Shaping a minibinder against KdpE

A phenylalanine sits midway along a helix of KdpE, the gammaproteobacterial KDP operon transcriptional regulatory protein, with isoleucines nearby and polar residues toward either end. A 63-residue minibinder with three helices is modelled against this patch. All structures and outcomes here are computed, and no statement about binding has been tested by experiment.

The target sequence: MATILLIEDEAQIKKFLRISLEAHDYQVLETRLGEQGLAMLVEQQIDLLILDLGLPDMDGQDVIKALRKWSQIPIIVLSVRSSEEEKVQALDAGANDYVTKPFGISELMARVRALLRINDNTVATSSKREVNGLYIDLAEYQVKLDNQLIHLSRKEFELLRLLTEQPGHILTHRYLTQTIWGESFVDETHYLRVLVRQLRHKLGEETIQPRFIETVQGVGYRFKV

The starting binder: MSGQSYLEINGRPGLTNADRKRLYRQAVADLVREFVAEAPGEGAARARRIQREFEALMEERFQ

Co-folded model of the target and the binder:
């Protein structure tokens, strides 16, 4: 079970993030102060930091710099208004990702999952998947089918990533559409049908007996096992 | 459920996934009231977005 530290001053956003993260079986530690957060990082086993730059006691950039003197855990930065300069500064200081408020909670959860998989690195990495001759490197955004490199668009890769996270489980039209295009597209199933067709074509799938992606009529899609 | 960990909902014996979704919806309902109380017009718009996002999470997590 991964432990996430949340350094966020706004109580309601902090509570929403805690609820959302805990629903996905993450342990959450929280504080509203950068100095307390740094102390917790030293004293506790923390696997990922979610950090708001707008802290009341210190510059959030200095939290990143202090942590990077001794730790390589993933850091996701949250900010209300980000200039290109602020985004670049945070990434240069050692942040792994930058998310502007307001943000989609599904987007944030996907970034948390991805970063925790990449940073789970003994000798082997959990960022790599292999199912039925399909090889996926989530860190490098690379896909191979039967040892041949396949070039996917960003949306096609995201669809494949979602389907292969829980092979055999049905992902609904609503879930897929909302996760890939956002909340305003939740009822636009035709965009999903087109994206699935494009992905199937690049995977060389047969229409009648698909090797990888199964349509569950009226419900959604699943990755065949 | 202010300041409480919600993790125990995930593992509590005797709960169905429908029960877990209901308990999490209660926690978010409390949060929604806080948003609306802070800024009634603006908070209501934020609350609606949060509820839609959270419902999608619940359906994904607790099918």
């Amino acid at each position: 079970m991964a432990t996430i530290l949340l350094i966020e001053d706004e109580a309601q956003i902090k509570k929403f993030l805690r609820i959302s993260l805990e629903a996905h079986d993450y342990q959450v530690l929280e504080t509203r102060l950068g100095e307390q957060g740094l102390a917790m990082l030293v004293e506790q086993q923390i696997d990922l930091l979610i950090l708001d730059l707008g802290l009341p006691d210190m510059d959030g950039q200095d939290v990143i710099k202090a942590l990077r003197k001794w730790s390589q855990i993933p850091i996701i930065v949250l900010s209300v208004r980000s200039s290109e300069e602020e985004k670049v500064q945070a990434l240069d200081a050692g942040a792994n990702d930058y998310v502007t408020k307001p943000f989609g909670i599904s987007e944030l959860m996907a970034r948390v999952r991805a970063l925790l998989r990449i940073n789970d690195n003994t000798v082997a990495t959990s960022s790599k998947r292999e199912v039925n001759g399909l090889y996926i490197d989530l860190a490098e955004y690379q896909v191979k089918l039967d040892n041949q490199l396949i070039h996917l668009s960003r949306k096609e890769f995201e669809l494949l990533r979602l389907l292969t996270e829980q092979p055999g489980h049905i992902l609904t039209h609503r879930y897929l559409t909302q996760t890939i295009w956002g909340e305003s597209f939740v009822d636009e199933t035709h965009y999903l049908r087109v994206l699935v067709r494009q992905l199937r074509h690049k995977l060389g799938e047969e229409t009648i007996q698909p090797r990888f992606i199964e349509t569950v009529q009226g419900v959604g899609y699943r990755f065949k096992v | 459920m202010s300041g409480q960990s919600y993790l125990e909902i995930n593992g509590r014996p005797g709960l169905t996934n429908a029960d877990r979704k209901r308990l999490y919806r209660q926690a978010v309902a409390d949060l929604v009231r806080e948003f609306v109380a802070e800024a009634p017009g603006e908070g209501a718009a934020r609350a609606r977005r949060i509820q839609r996002e959270f419902e999608a999470l619940m359906e994904e997590r607790f099918q």

Each mutant is built from the template, meaning the best design so far, and its swaps carry forward only if it scores higher.

What does Glu53Ser do in the binder's third helix? It scores below the template. The glutamate rests against target Ile105 and hydrogen bonds to its backbone. Serine may be too short to do the same, though the mutant has no reliable bound structure to confirm this.

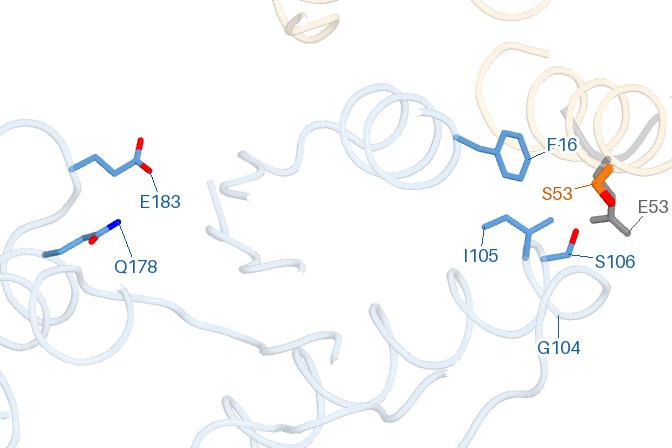
Glu53Ser near target Gly104, Ile105 and Ser106, with the old side chain gray, the new one orange and target residues blue. In every panel, a dashed line is a polar contact in that particular model; the text follows the consensus of the predictions, so the two can differ.

How does Arg61Ile fare at the end of that helix? It is predicted to weaken binding greatly. The arginine touches target Ala23 and His24, hydrogen bonds to the Ala23 backbone and forms a salt bridge with Asp25. An isoleucine side chain can make neither polar link, which may be why the mutant cannot be placed with confidence.

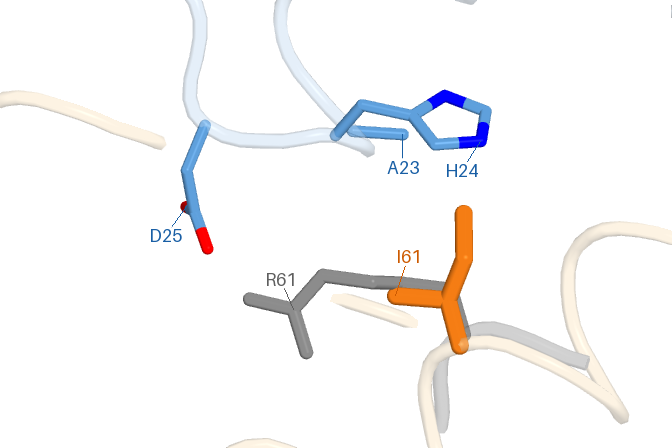
Arg61Ile beside target Ala23, His24 and Asp25.

What about Phe35Trp + Arg46Gln, in the second and third helices? The pair scores far above the template and replaces it. Phenylalanine touches target Gln12, while the larger tryptophan also reaches Ile13. Glutamine gives up the arginine's salt bridge to target Glu10 and only grazes Pro102. Elsewhere, binder Phe54 gains target Ser20, and binder Met58 takes over from Arg61 in packing against target Ala23. Broader nonpolar contact plausibly helps, but the credit cannot be divided between the swaps.

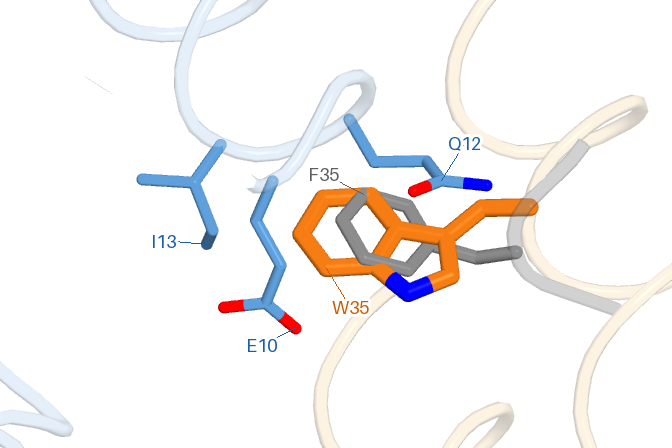
Phe35Trp with target Glu10, Gln12 and Ile13.

Where does Leu7Ser + Tyr24Phe land? Below the template. In the first helix, leucine spans target Met1, Glu22, Asp25 and Gln27, whereas the small serine keeps only Glu22. In the second, the ring at position 24 stays on target Ala23 but trades Ile19 for Glu22, and binder Ala27 picks up Ile19. The lost leucine packing is a likely cost, although either swap could contribute.

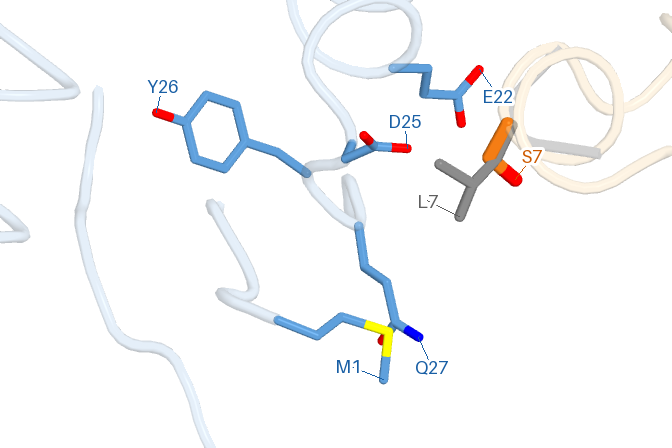
Leu7Ser among target Met1, Glu22, Asp25 and Gln27.

What happens with Gly11Tyr in the first helix? It is predicted to strengthen binding and joins the template. Glycine makes no lasting contact, but tyrosine lies against target Met1 and Asp25 and hydrogen bonds to the aspartate, apparently extending the interface. Binder Arg61 loses its salt bridge to that same aspartate, suggesting that this charge pair is dispensable.

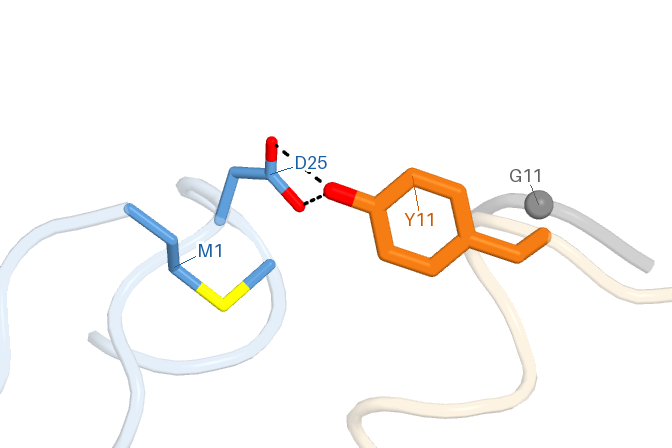
Gly11Tyr beside target Met1 and Asp25.

How does another tyrosine, Leu57Tyr, do in the third helix? It scores below the template. Leucine touches target His24 and Ile105. Tyrosine keeps His24 but leaves Ile105 for Ala23, hydrogen bonding to its backbone. Some contacts appear elsewhere, yet binder Phe54, Met58 and Arg61 lose their packing against target Phe16 (the central phenylalanine), Ala23 and His24, respectively. The ring may be crowding its neighbours.

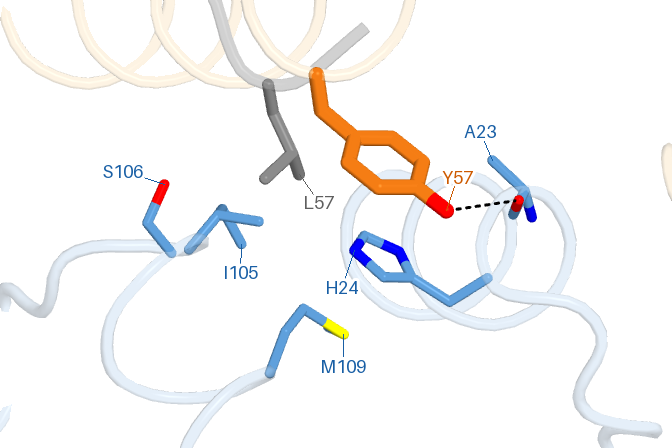
Leu57Tyr with target Ala23, His24 and Ile105.

What follows from Leu31Ala in the second helix? Predicted binding weakens sharply. Leucine covers target Gln12, Lys15 and Phe16, and alanine no longer reaches Gln12. Binder Val32 and Trp35 gain contact with target Phe16, but a methyl group probably leaves too much of this surface uncovered.

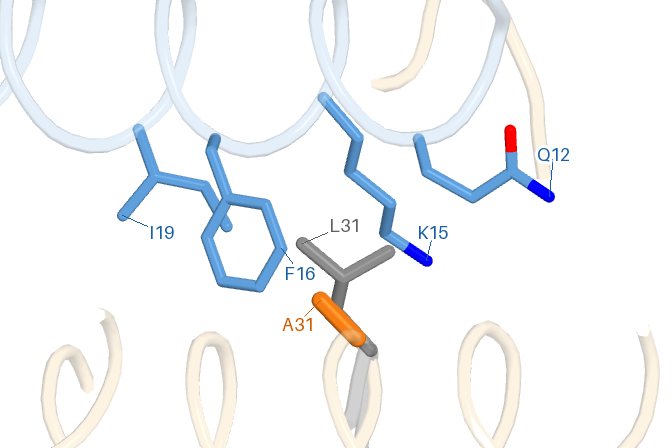
Leu31Ala facing target Gln12, Lys15, Phe16 and Ile19.

What does Arg61His + Phe62Tyr do near the binder's tail? It scores about level with the template, which stays. Histidine preserves the hydrogen bond to the target's Ala23 backbone and the packing against His24, so those contacts may matter more than arginine itself. Either ring at loop position 62 merely brushes target Ala23.

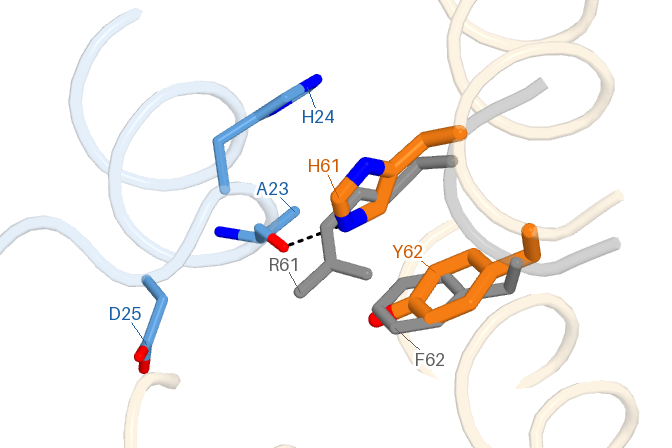
Arg61His + Phe62Tyr near target Ala23, His24 and Asp25.

And Glu34Thr + Glu38Asp, in the second helix? Predicted binding is essentially unchanged, and the swaps are set aside. Threonine drops a faint contact with target Lys15, and the shorter aspartate loses a hydrogen bond to target Gln12. Such polar contacts compete with water and seem to add little here.

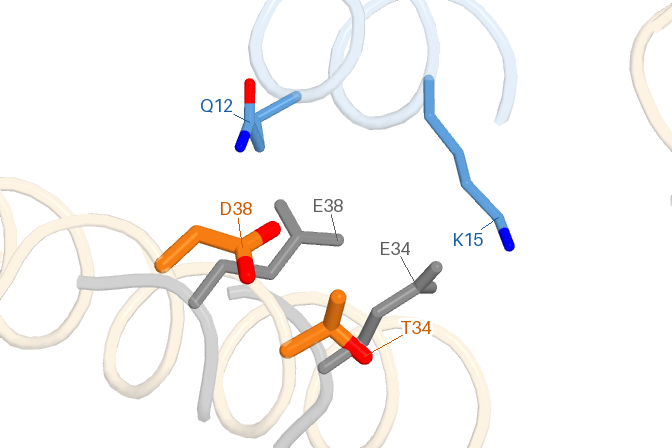
Glu34Thr + Glu38Asp with target Gln12 and Lys15.

How does the first helix take Leu7Phe + Asn10His? The mutant scores far below the template. The leucine's packing is at stake, along with the asparagine's hydrogen bonds to target Asp25 and the Glu22 backbone. Two rings may fit poorly here, but no trustworthy arrangement emerges to show what either does.

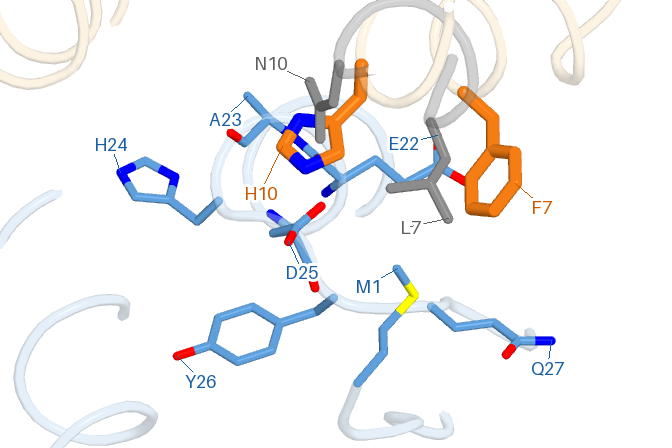
Leu7Phe + Asn10His laid onto the template's pose, near target Met1, Glu22, Asp25 and Gln27.

What about Leu7Trp alone? It is predicted to weaken binding greatly. Despite its size, tryptophan retains only target Glu22 of the leucine's partners, just as serine does, and binder Tyr11 loses target Met1. Salt bridges gained by binder Glu34 and Arg61 do not compensate. The position appears to need leucine's particular shape.

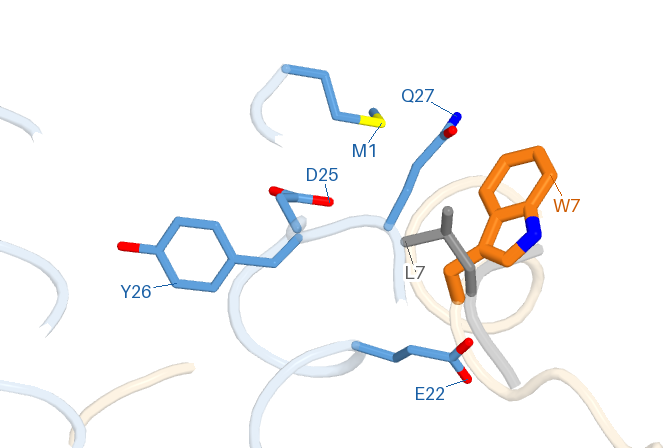
Leu7Trp among target Met1, Glu22, Asp25 and Gln27.

Where does Tyr11Asn + Leu31Tyr rank? Far below the template. Asparagine surrenders the tyrosine's hold on target Met1 and Asp25. The new Tyr31 keeps the leucine's partners and adds a hydrogen bond to the target's Gln12 backbone, while binder Trp35 also bonds to Gln12. The visible loss is at position 11, but strain from the larger ring at 31 cannot be excluded.

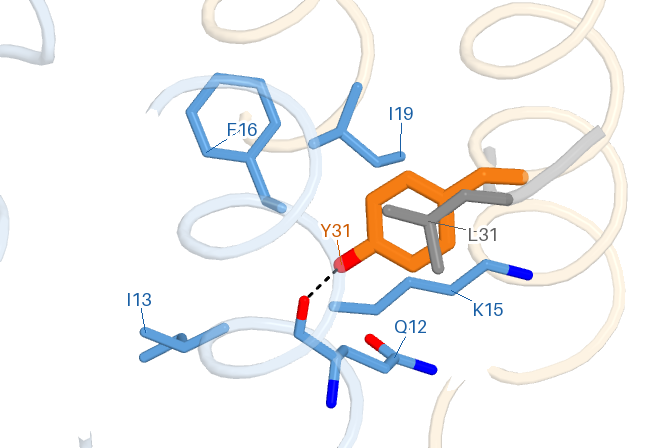
Leu31Tyr facing target Gln12, Lys15 and Phe16.

What does Ile50Trp do in the third helix? It scores above the template and is carried forward. Isoleucine touches only target Phe16. Tryptophan also reaches Ile13, Leu17, Phe103 and Ile105, and hydrogen bonds to the Phe103 backbone. Its indole seems suited to this hydrophobic pocket, offering a broad face and an NH donor. Binder Trp35 and Phe54 also gain target Phe16 and Ala23, respectively.

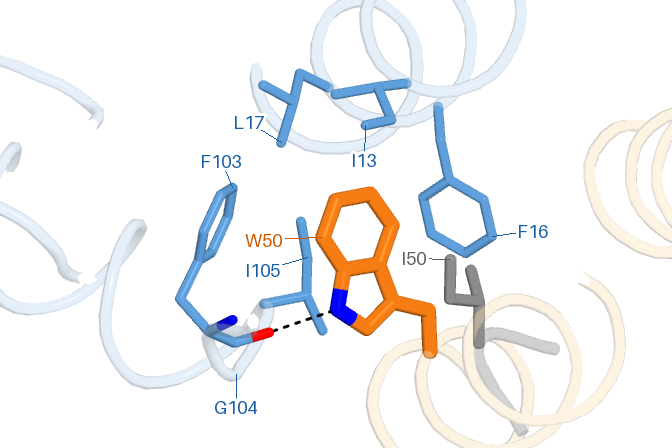
Ile50Trp with target Ile13, Phe16, Leu17, Phe103 and Ile105.

How does Asn10Phe fare in the first helix? Predicted binding falls steeply. The hydrogen bonds to target Asp25 and the Glu22 backbone vanish, and the ring finds no stable partner. Binder Leu7 also slips off that aspartate, although binder Arg61 regains its salt bridge. This spot probably calls for a compact polar side chain.

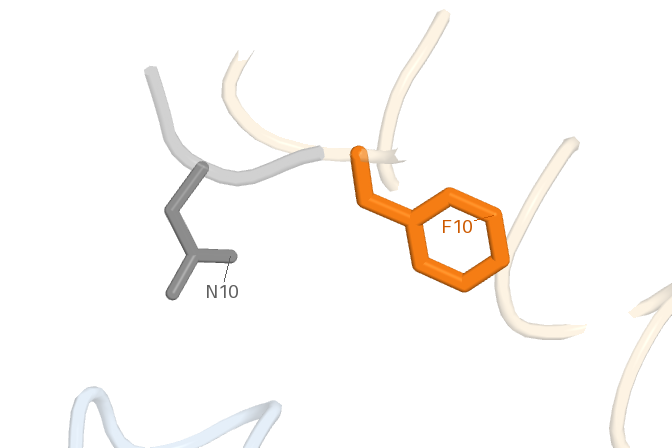
Asn10Phe, with the template laid onto the mutant's pose.

What comes of Tyr11Arg + Arg61Asn? It scores below the template. Arginine at 11 forms a salt bridge with target Asp25 but lacks the tyrosine's packing against it and Met1. Asparagine at 61 hydrogen bonds to target His24 instead of the Ala23 backbone. Either loss could explain the decline.

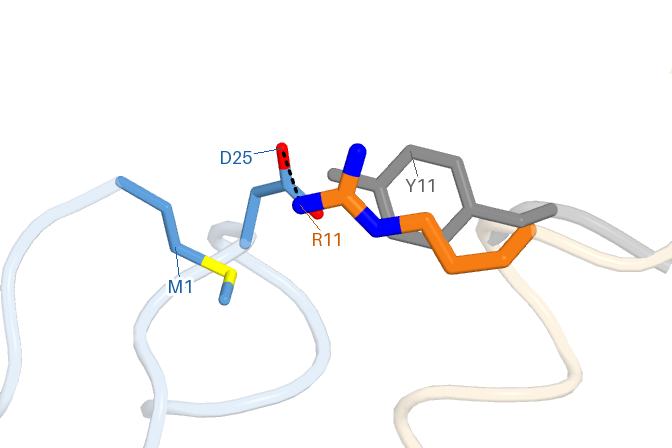
Tyr11Arg beside target Met1 and Asp25.

The best design of the series carries Gly11Tyr + Phe35Trp + Arg46Gln + Ile50Trp. It scores far above the start, and its interface is modelled with confidence.

Its sequence: MSGQSYLEINYRPGLTNADRKRLYRQAVADLVREWVAEAPGEGAAQARRWQREFEALMEERFQ

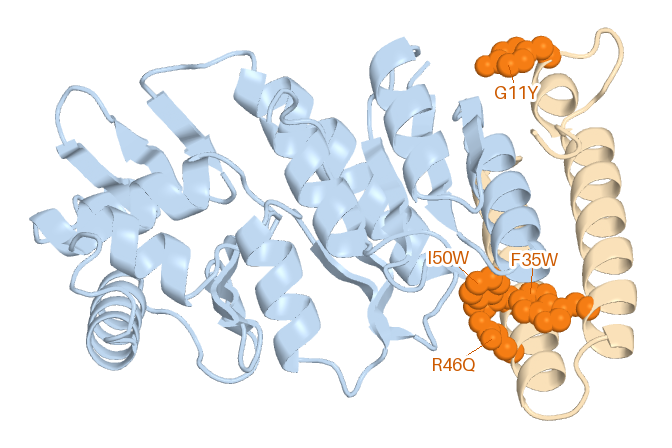
The final complex, with the target pale blue, the binder pale orange and side chains that differ from the start as orange spheres.

The predictions favor a binder that covers the target's Ile13, Phe16 and Ile19 with substantial hydrophobic side chains. Binder Trp50 fills the pocket beside target Phe103, supported by Leu31, Phe54 and Trp35, the last introduced only alongside Gln46. Around target Met1, Glu22 and Asp25, they favor leucine at 7, asparagine at 10 and tyrosine at 11. Hydrogen bonds to the target backbone recur, including from binder Glu53 and from arginine or histidine at 61, while the glutamates at 34 and 38 look replaceable. The changes to avoid are shrinking positions 31 or 53, putting bulky rings at 7, 10 or 57, and placing a side chain that cannot hydrogen bond at 61.